Designing a minibinder against a YkgJ family cysteine cluster protein

The target is a YkgJ family cysteine cluster protein from Spirochaetota, or possibly one domain of it: MNPAYEALLEKSREQIAFLKRQLKYLSRFDIKNFDHIVAAFHDEVFADIDCLDCANCCRVNGPVFLDTDIRQVCKQVGLDRESFVQDSLQINPEGGWRLREPGCQFLASDNRCSIYDDRPKHCQSYPHTHERRMAKGLERLVQTCGVCPAAYLIALKIIERFAQGNTK

The starting design is a helical minibinder of 75 residues: MLERRLREVREAIERGDEAGVVFRLLELAFDAADTEEDEDRVFDLAREIAERYPDLFEALVQLFNSLIRRKDERR

In silico complex, binder last:
Amino acid sequence: MNPAYEALLEKSREQIAFLKRQLKYLSRFDIKNFDHIVAAFHDEVFADIDCLDCANCCRVNGPVFLDTDIRQVCKQVGLDRESFVQDSLQINPEGGWRLREPGCQFLASDNRCSIYDDRPKHCQSYPHTHERRMAKGLERLVQTCGVCPAAYLIALKIIERFAQGNTK
Amino acid sequence: MLERRLREVREAIERGDEAGVVFRLLELAFDAADTEEDEDRVFDLAREIAERYPDLFEALVQLFNSLIRRKDERR
């Protein structure tokens, strides 16, 4: 992992209580155009973040598979669906399926995903900062900040945007 | 202590005091909040004000989040 990204994660974990408190109340205001504002910050951050230098979410969390994702992935790589579910997956308590073993079998040693174009929907949208109903997603965003450097930077941009003006 | 500070905010609104006065009183109420539950009560008032006075909405969001940051920095 890029040392700069490791440093961001360390800083995020030190600030988790602050992030939680600040984003808690932002989620409770009815801020107009909030989803669009967050999506713009997502785009700004991902202009500079290189997931090939990180891949931490692939190693720490691993993918969540929906039933449709299982079908797509098995078709893509030529796996038998029933065998893949039985041998590689377990029920995820929060919905869908997770890999039984730590890490992700589709993550290559160079941090590339061997099924990138057919990634599970959860992987495509991670860290979930370019979506609708972002106010309801802010609690999850706090949790994601400890895993994803981009999520942390996006959270800081949100907080800074709505706490400006203390010297103007 | 907090009950008095919250009452002062509501009374300032009823009198039609300027936004700066209301904001200062809200800041004093937040400073008097010692627990997360008390902070939630101050937030509920801030949201009520923001919803009732749409012209103040952005300023109140920014004020309240700035208050959280400053309180955390004092610790």

The binder rests its third and fourth helices against two stretches of the target, F18 to I31 and R161 to A163. Binder F43, F57, V61, F64 and I68 cover a patch formed by target Y25, F29, I31 and F162. Around them, binder E39, D40, E58 and D72 form salt bridges with target R21, K24, R28 and R161. Every structure and binding effect described here comes from computation, not measurement.

Round 1. Q: What happens when the binder changes F to L at position 30 and F to R at position 43?

A: The pair is strongly disfavored by the calculation, which finds no reliable pose. Binder F30, in the second helix, only grazes target R21, whereas F43 lies against target Y25, R28 and F29. Swapping that ring for a positive charge beside R28 is a plausible cause, though the two edits are not separated.

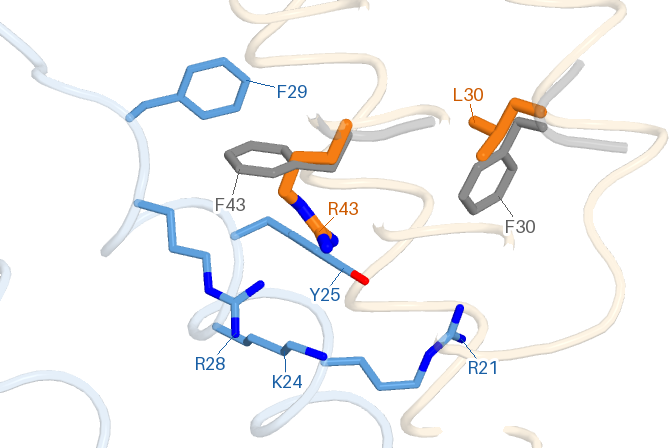
F to R at 43 and F to L at 30, overlaid on the earlier pose near target R21, Y25, R28 and F29, with old side chains gray, new ones orange and target residues blue. Each close-up shows one of several predicted models, with close polar atoms joined by dashes; the text follows the consensus of the predictions, so the two can differ.

Round 2. Q: How does the starting design fare with R to H at position 47 and F to L at position 57?

A: It becomes far inferior by the score, and its placement is uncertain. Binder R47 hydrogen-bonds to the backbone of target R28, and F57 covers target F29 and I31. Both replacements have less reach, so either or both could be responsible.

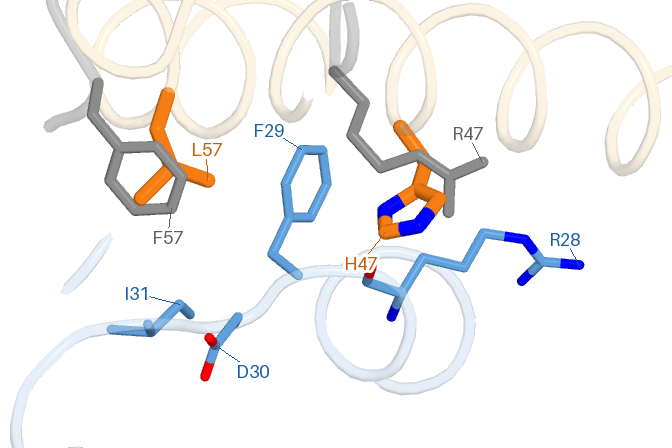
F to L at 57 and R to H at 47, with target R28, F29, D30 and I31.

Round 3. Q: What about Q to R at position 62, in the fourth helix?

A: This edit is favored by the calculation and is carried forward. Binder Q62 simply rests on target F162. Arginine extends that packing to target A163 and Q164 and hydrogen-bonds to the backbone of R161 and A163. These bonds appear to outweigh the cost of a like charge near target R161.

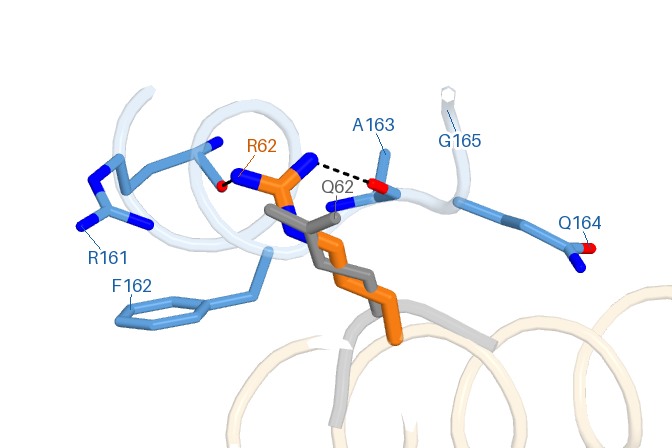
Q to R at 62, beside target R161 through G165.

Round 4. Q: With R62 in place, what follows from R to Y at position 47 and V to H at position 61?

A: The result is far inferior by the score to the best design so far, with no dependable pose. Binder R47 now only brushes target R28, while V61 nestles against target F29 and F162. A larger, polar histidine may fit poorly between those rings, but the tyrosine could also contribute.

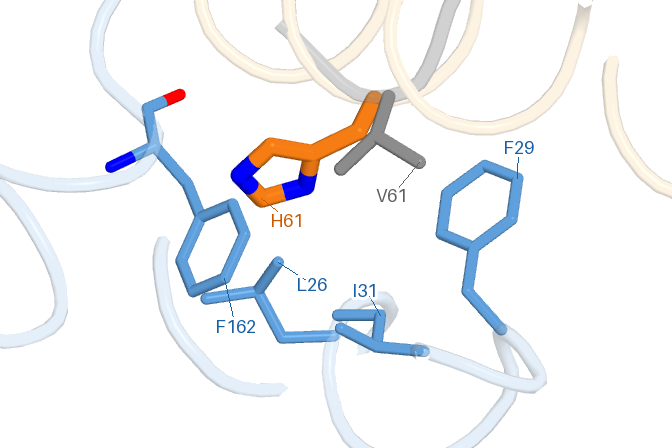
V to H at 61, overlaid on the earlier pose near target L26, F29, I31 and F162.

Round 5. Q: What do E to L at position 36 and L to S at position 63 do?

A: The calculation strongly disfavors them and cannot place the binder with confidence. Binder E36 makes only glancing contact with target R21, K24 and Y25, as does L63 with target Q164. Such faint contacts do not explain so large a loss.

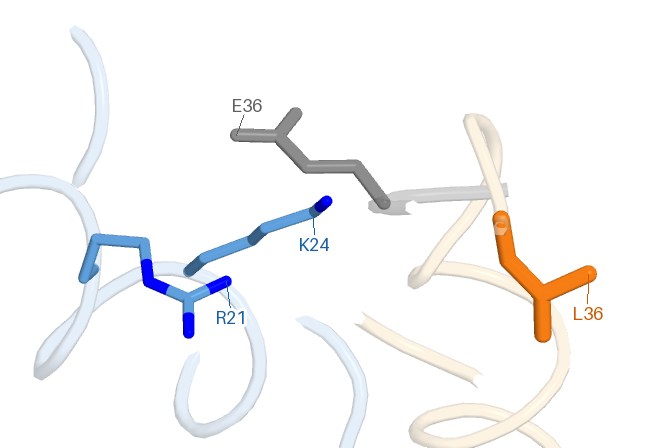
E to L at 36, overlaid on the earlier pose near target R21 and K24.

Round 6. Q: How does R to Q at position 47 work with I to V at position 68?

A: The pair is superior by the score, and both edits are kept. Binder Q47 turns a marginal contact into a hydrogen bond with the backbone of target R28, and removes a positive charge near that arginine. Binder V68 lies on target R21 and Y25, just as isoleucine does. Neighboring contacts also shift, and neither edit can take the credit alone.

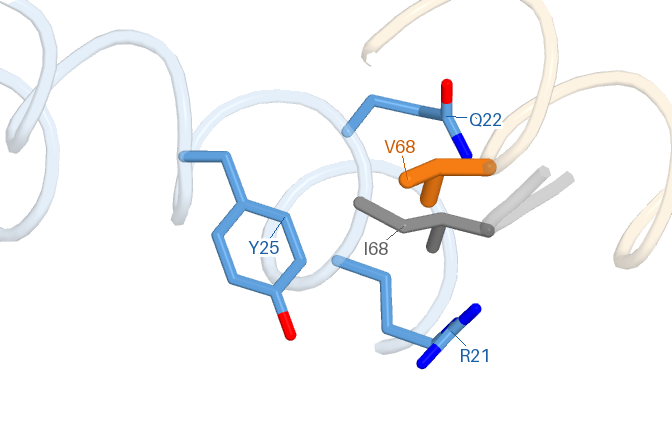
I to V at 68, with target R21, Q22 and Y25.

Round 7. Q: What is the effect of R to Q at position 69 and R to E at position 74?

A: This variant is disfavored by the calculation. In the best design so far, binder R69 packs against target Q22, I159, A163 and G165, forms a salt bridge with E160 and bonds to the backbone of A163. Glutamine keeps only light contacts. Binder position 74 gives up merely a faint touch on target N166, so position 69 is the likelier cause.

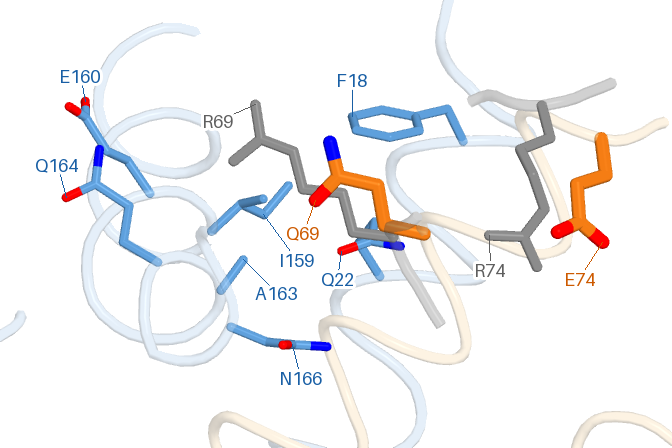
R to Q at 69 and R to E at 74, with target F18, Q22, E160, A163 and N166.

Round 8. Q: What does V to P at position 61 do?

A: By the score, it is far inferior. Binder V61 packs against target F29 and I31 at this stage, while the proline variant has no convincing pose. Proline lacks the backbone NH that a helix uses for hydrogen bonding, so it may distort the binder's fourth helix.

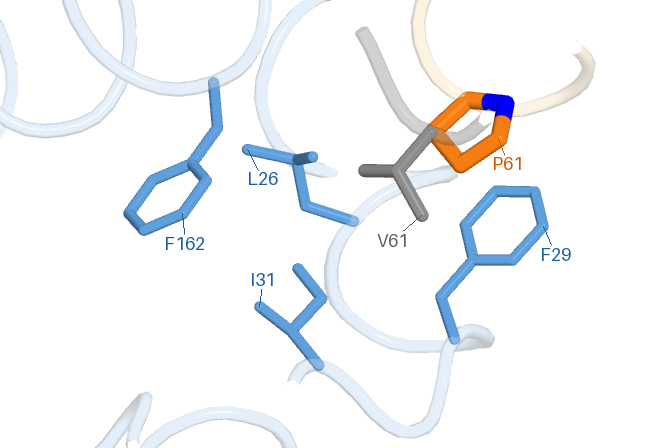
V to P at 61, overlaid on the earlier pose near target L26, F29, I31 and F162.

Round 9. Q: And V to D at position 68?

A: Aspartate is strongly disfavored by the calculation. Where valine lies on target R21 and Y25, binder D68 makes no lasting contact. The pose shifts, and binder D40 loses its salt bridge to target R28. Despite the nearby arginine, this spot seems to call for a nonpolar side chain, as both isoleucine and valine provide.

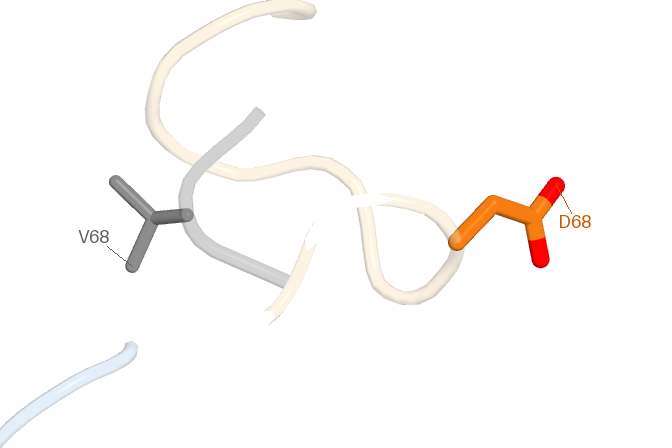
V to D at 68, with the old binder overlaid on the new pose.

Round 10. Q: How does N to M at position 65 compare?

A: It is superior by the score and joins the best design so far. Binder N65 packs only against target L26. Methionine spreads across target Q22, Y25 and L26, and a backbone hydrogen bond forms with Q22. A longer, flexible, nonpolar side chain probably fills this part of the surface better.

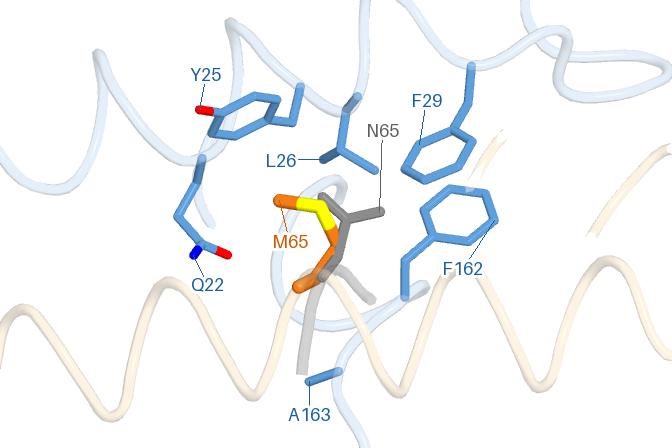
N to M at 65, among target Q22, Y25, L26, F29 and F162.

Round 11. Q: With M65 in place, what comes of V to E at position 61?

A: The calculation strongly disfavors the edit and yields no trustworthy pose. Binder V61 sits against target F29 and F162, where burying a charge would be costly. Together with the histidine and proline variants, this suggests a need for a compact nonpolar residue that keeps the helix intact.

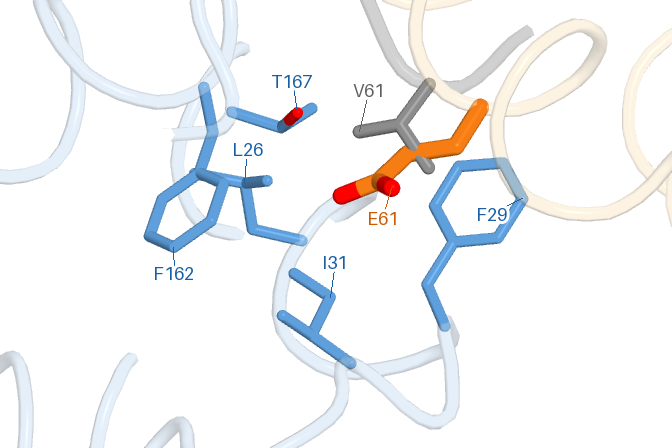
V to E at 61, near target L26, F29, I31 and F162.

Round 12. Q: What happens with D to W at position 40 and R to L at position 75?

A: The design is about level by the score, and the edits are not kept. Binder D40 forms salt bridges with target K24 and R28 and a hydrogen bond with Y25, while tryptophan packs against all three instead. Binder L75 removes a like charge near target R21 but makes no stable contact. Gains and losses may cancel.

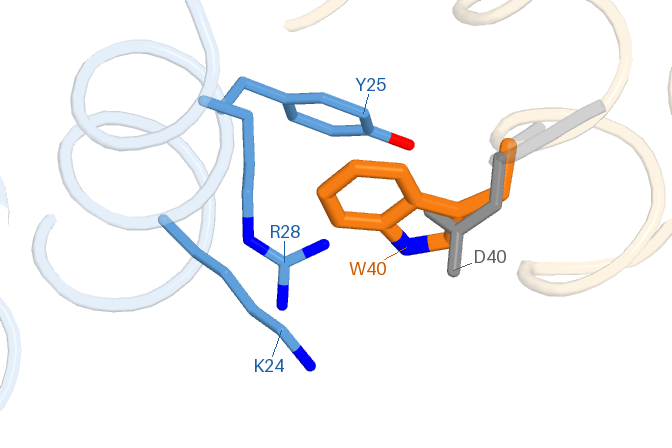
D to W at 40, with target K24, Y25 and R28.

Round 13. Q: What about D to Q at position 40, on its own?

A: It is neither favored nor disfavored by the calculation, so D40 stays. Binder Q40 trades both salt bridges for a hydrogen bond to target R28, while binder E39 takes over the bond to target Y25. A negative charge here seems dispensable, perhaps because salt bridges must compete with water.

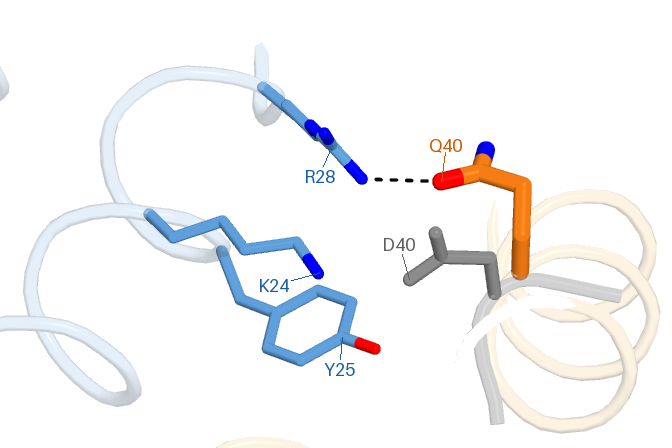
D to Q at 40, with target K24, Y25 and R28.

Round 14. Q: How do E to K at position 58 and D to H at position 72 fare?

A: Together they are far inferior by the score. Binder E58 and D72 form salt bridges with target R161 and R21, respectively. Both are lost, as K58 bonds to target T167 and H72 leans on target F18. Binder R62 also loses its bond to the backbone of target R161. The charge pairing probably matters, though each edit's share is unknown.

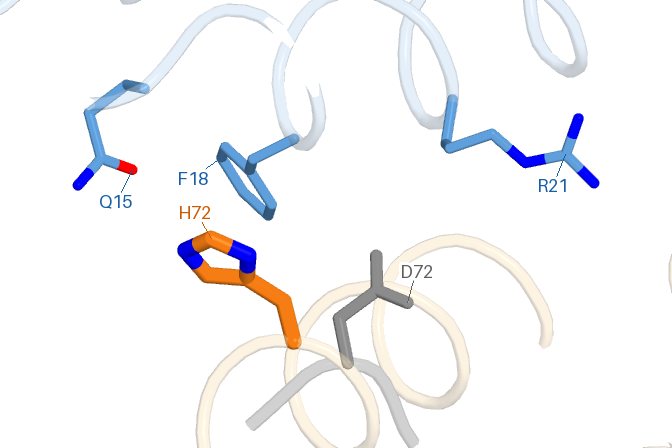
D to H at 72, with target Q15, F18 and R21.

Round 15. Q: What follows from F to L at position 57 with R to T at position 62?

A: The combination is disfavored by the calculation. Binder L57 still reaches target F29 and I31 but misses D30. Binder T62 replaces arginine's bonds to the backbone of target R161 and A163 with one to F162. Lost reach at either position may be the cause. Since a pose survives here, L57 does not always abolish one, as round 2 might have suggested.

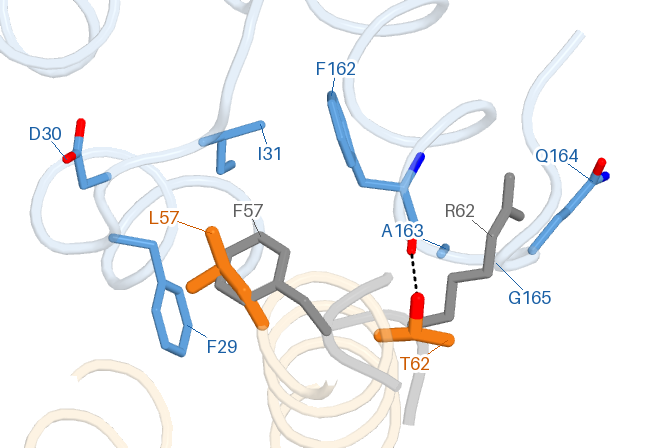
R to T at 62 and F to L at 57, with target F29 to I31 and F162 to G165.

Round 16. Q: What does E to K at position 36 do?

A: The score is essentially unchanged, and the edit is not adopted. Binder E36 has a salt bridge with target K24, whereas lysine lies against target R21 despite their like charges. Tolerance of a reversed charge suggests that this bridge contributes little.

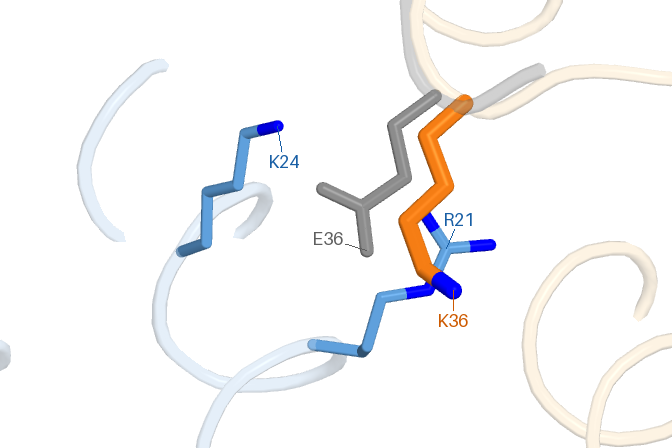
E to K at 36, with target R21 and K24.

Round 17. Q: How about F to L at position 64 and D to S at position 72?

A: These are strongly disfavored by the calculation. Binder F64 spans target Y25 and F29, but leucine reaches only F29. Serine gives up the packing and salt bridge that binder D72 makes with target R21. Both variants lacking D72 fare badly, but each carries another edit, so its role remains an inference.

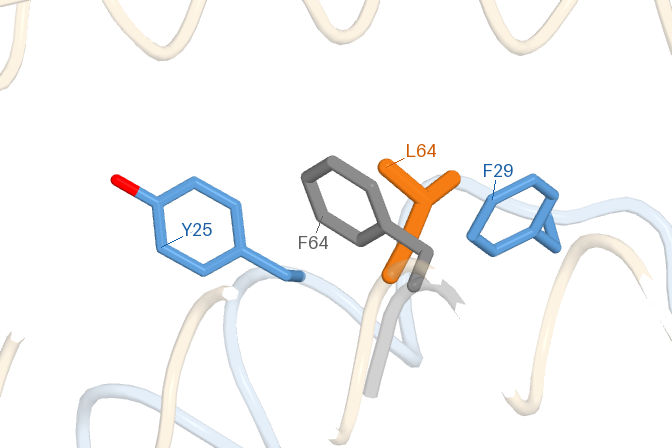
F to L at 64, with target Y25 and F29.

Round 18. Q: What is the effect of R to M at position 62?

A: Methionine is inferior by the score. Binder M62 packs against target F162, A163 and Q164 and removes the like charge near R161, but its side chain cannot donate arginine's hydrogen bonds to the target backbone. As with glutamine and threonine, the inference is that this position benefits from length and hydrogen-bond donors together.

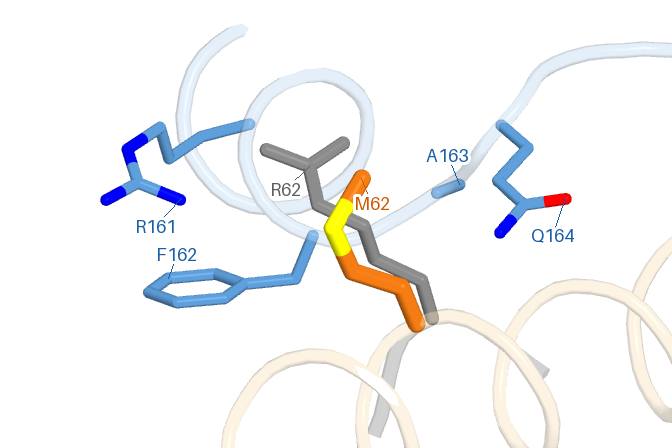
R to M at 62, with target R161 through Q164.

The best design overall is the one from round 10, carrying R to Q at 47, Q to R at 62, N to M at 65 and I to V at 68. It is far superior to the start by the score, and its interface is predicted with confidence.

Its sequence is: MLERRLREVREAIERGDEAGVVFRLLELAFDAADTEEDEDRVFDLAQEIAERYPDLFEALVRLFMSLVRRKDERR

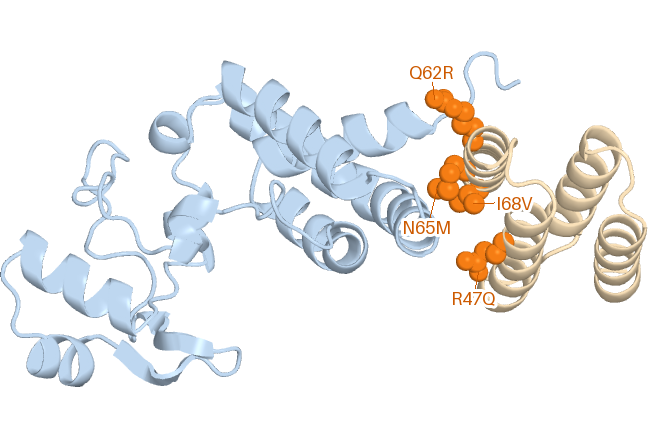
The whole final complex, with the target pale blue, the binder pale orange and side chains that differ from the start as orange spheres.

For this target, the predictions favor a nonpolar face over target Y25, L26, F29, I31 and F162. On the binder, that means valine at 61, methionine at 65 and a small hydrophobic residue at 68. Phenylalanines at 43, 57 and 64 appear worth keeping, although they are only changed in paired edits.

Around that face, the predictions favor arginine at binder position 62, bonding to the backbone of target R161 and A163. Paired edits also point to glutamine at 47, arginine at 69, and acids at 58 and 72 facing target R161 and R21. Binder positions 36 and 40 tolerate the loss of their acids in single edits. The clearest things to avoid, by these predictions, are a negative charge at binder position 61 or 68 and a proline at 61.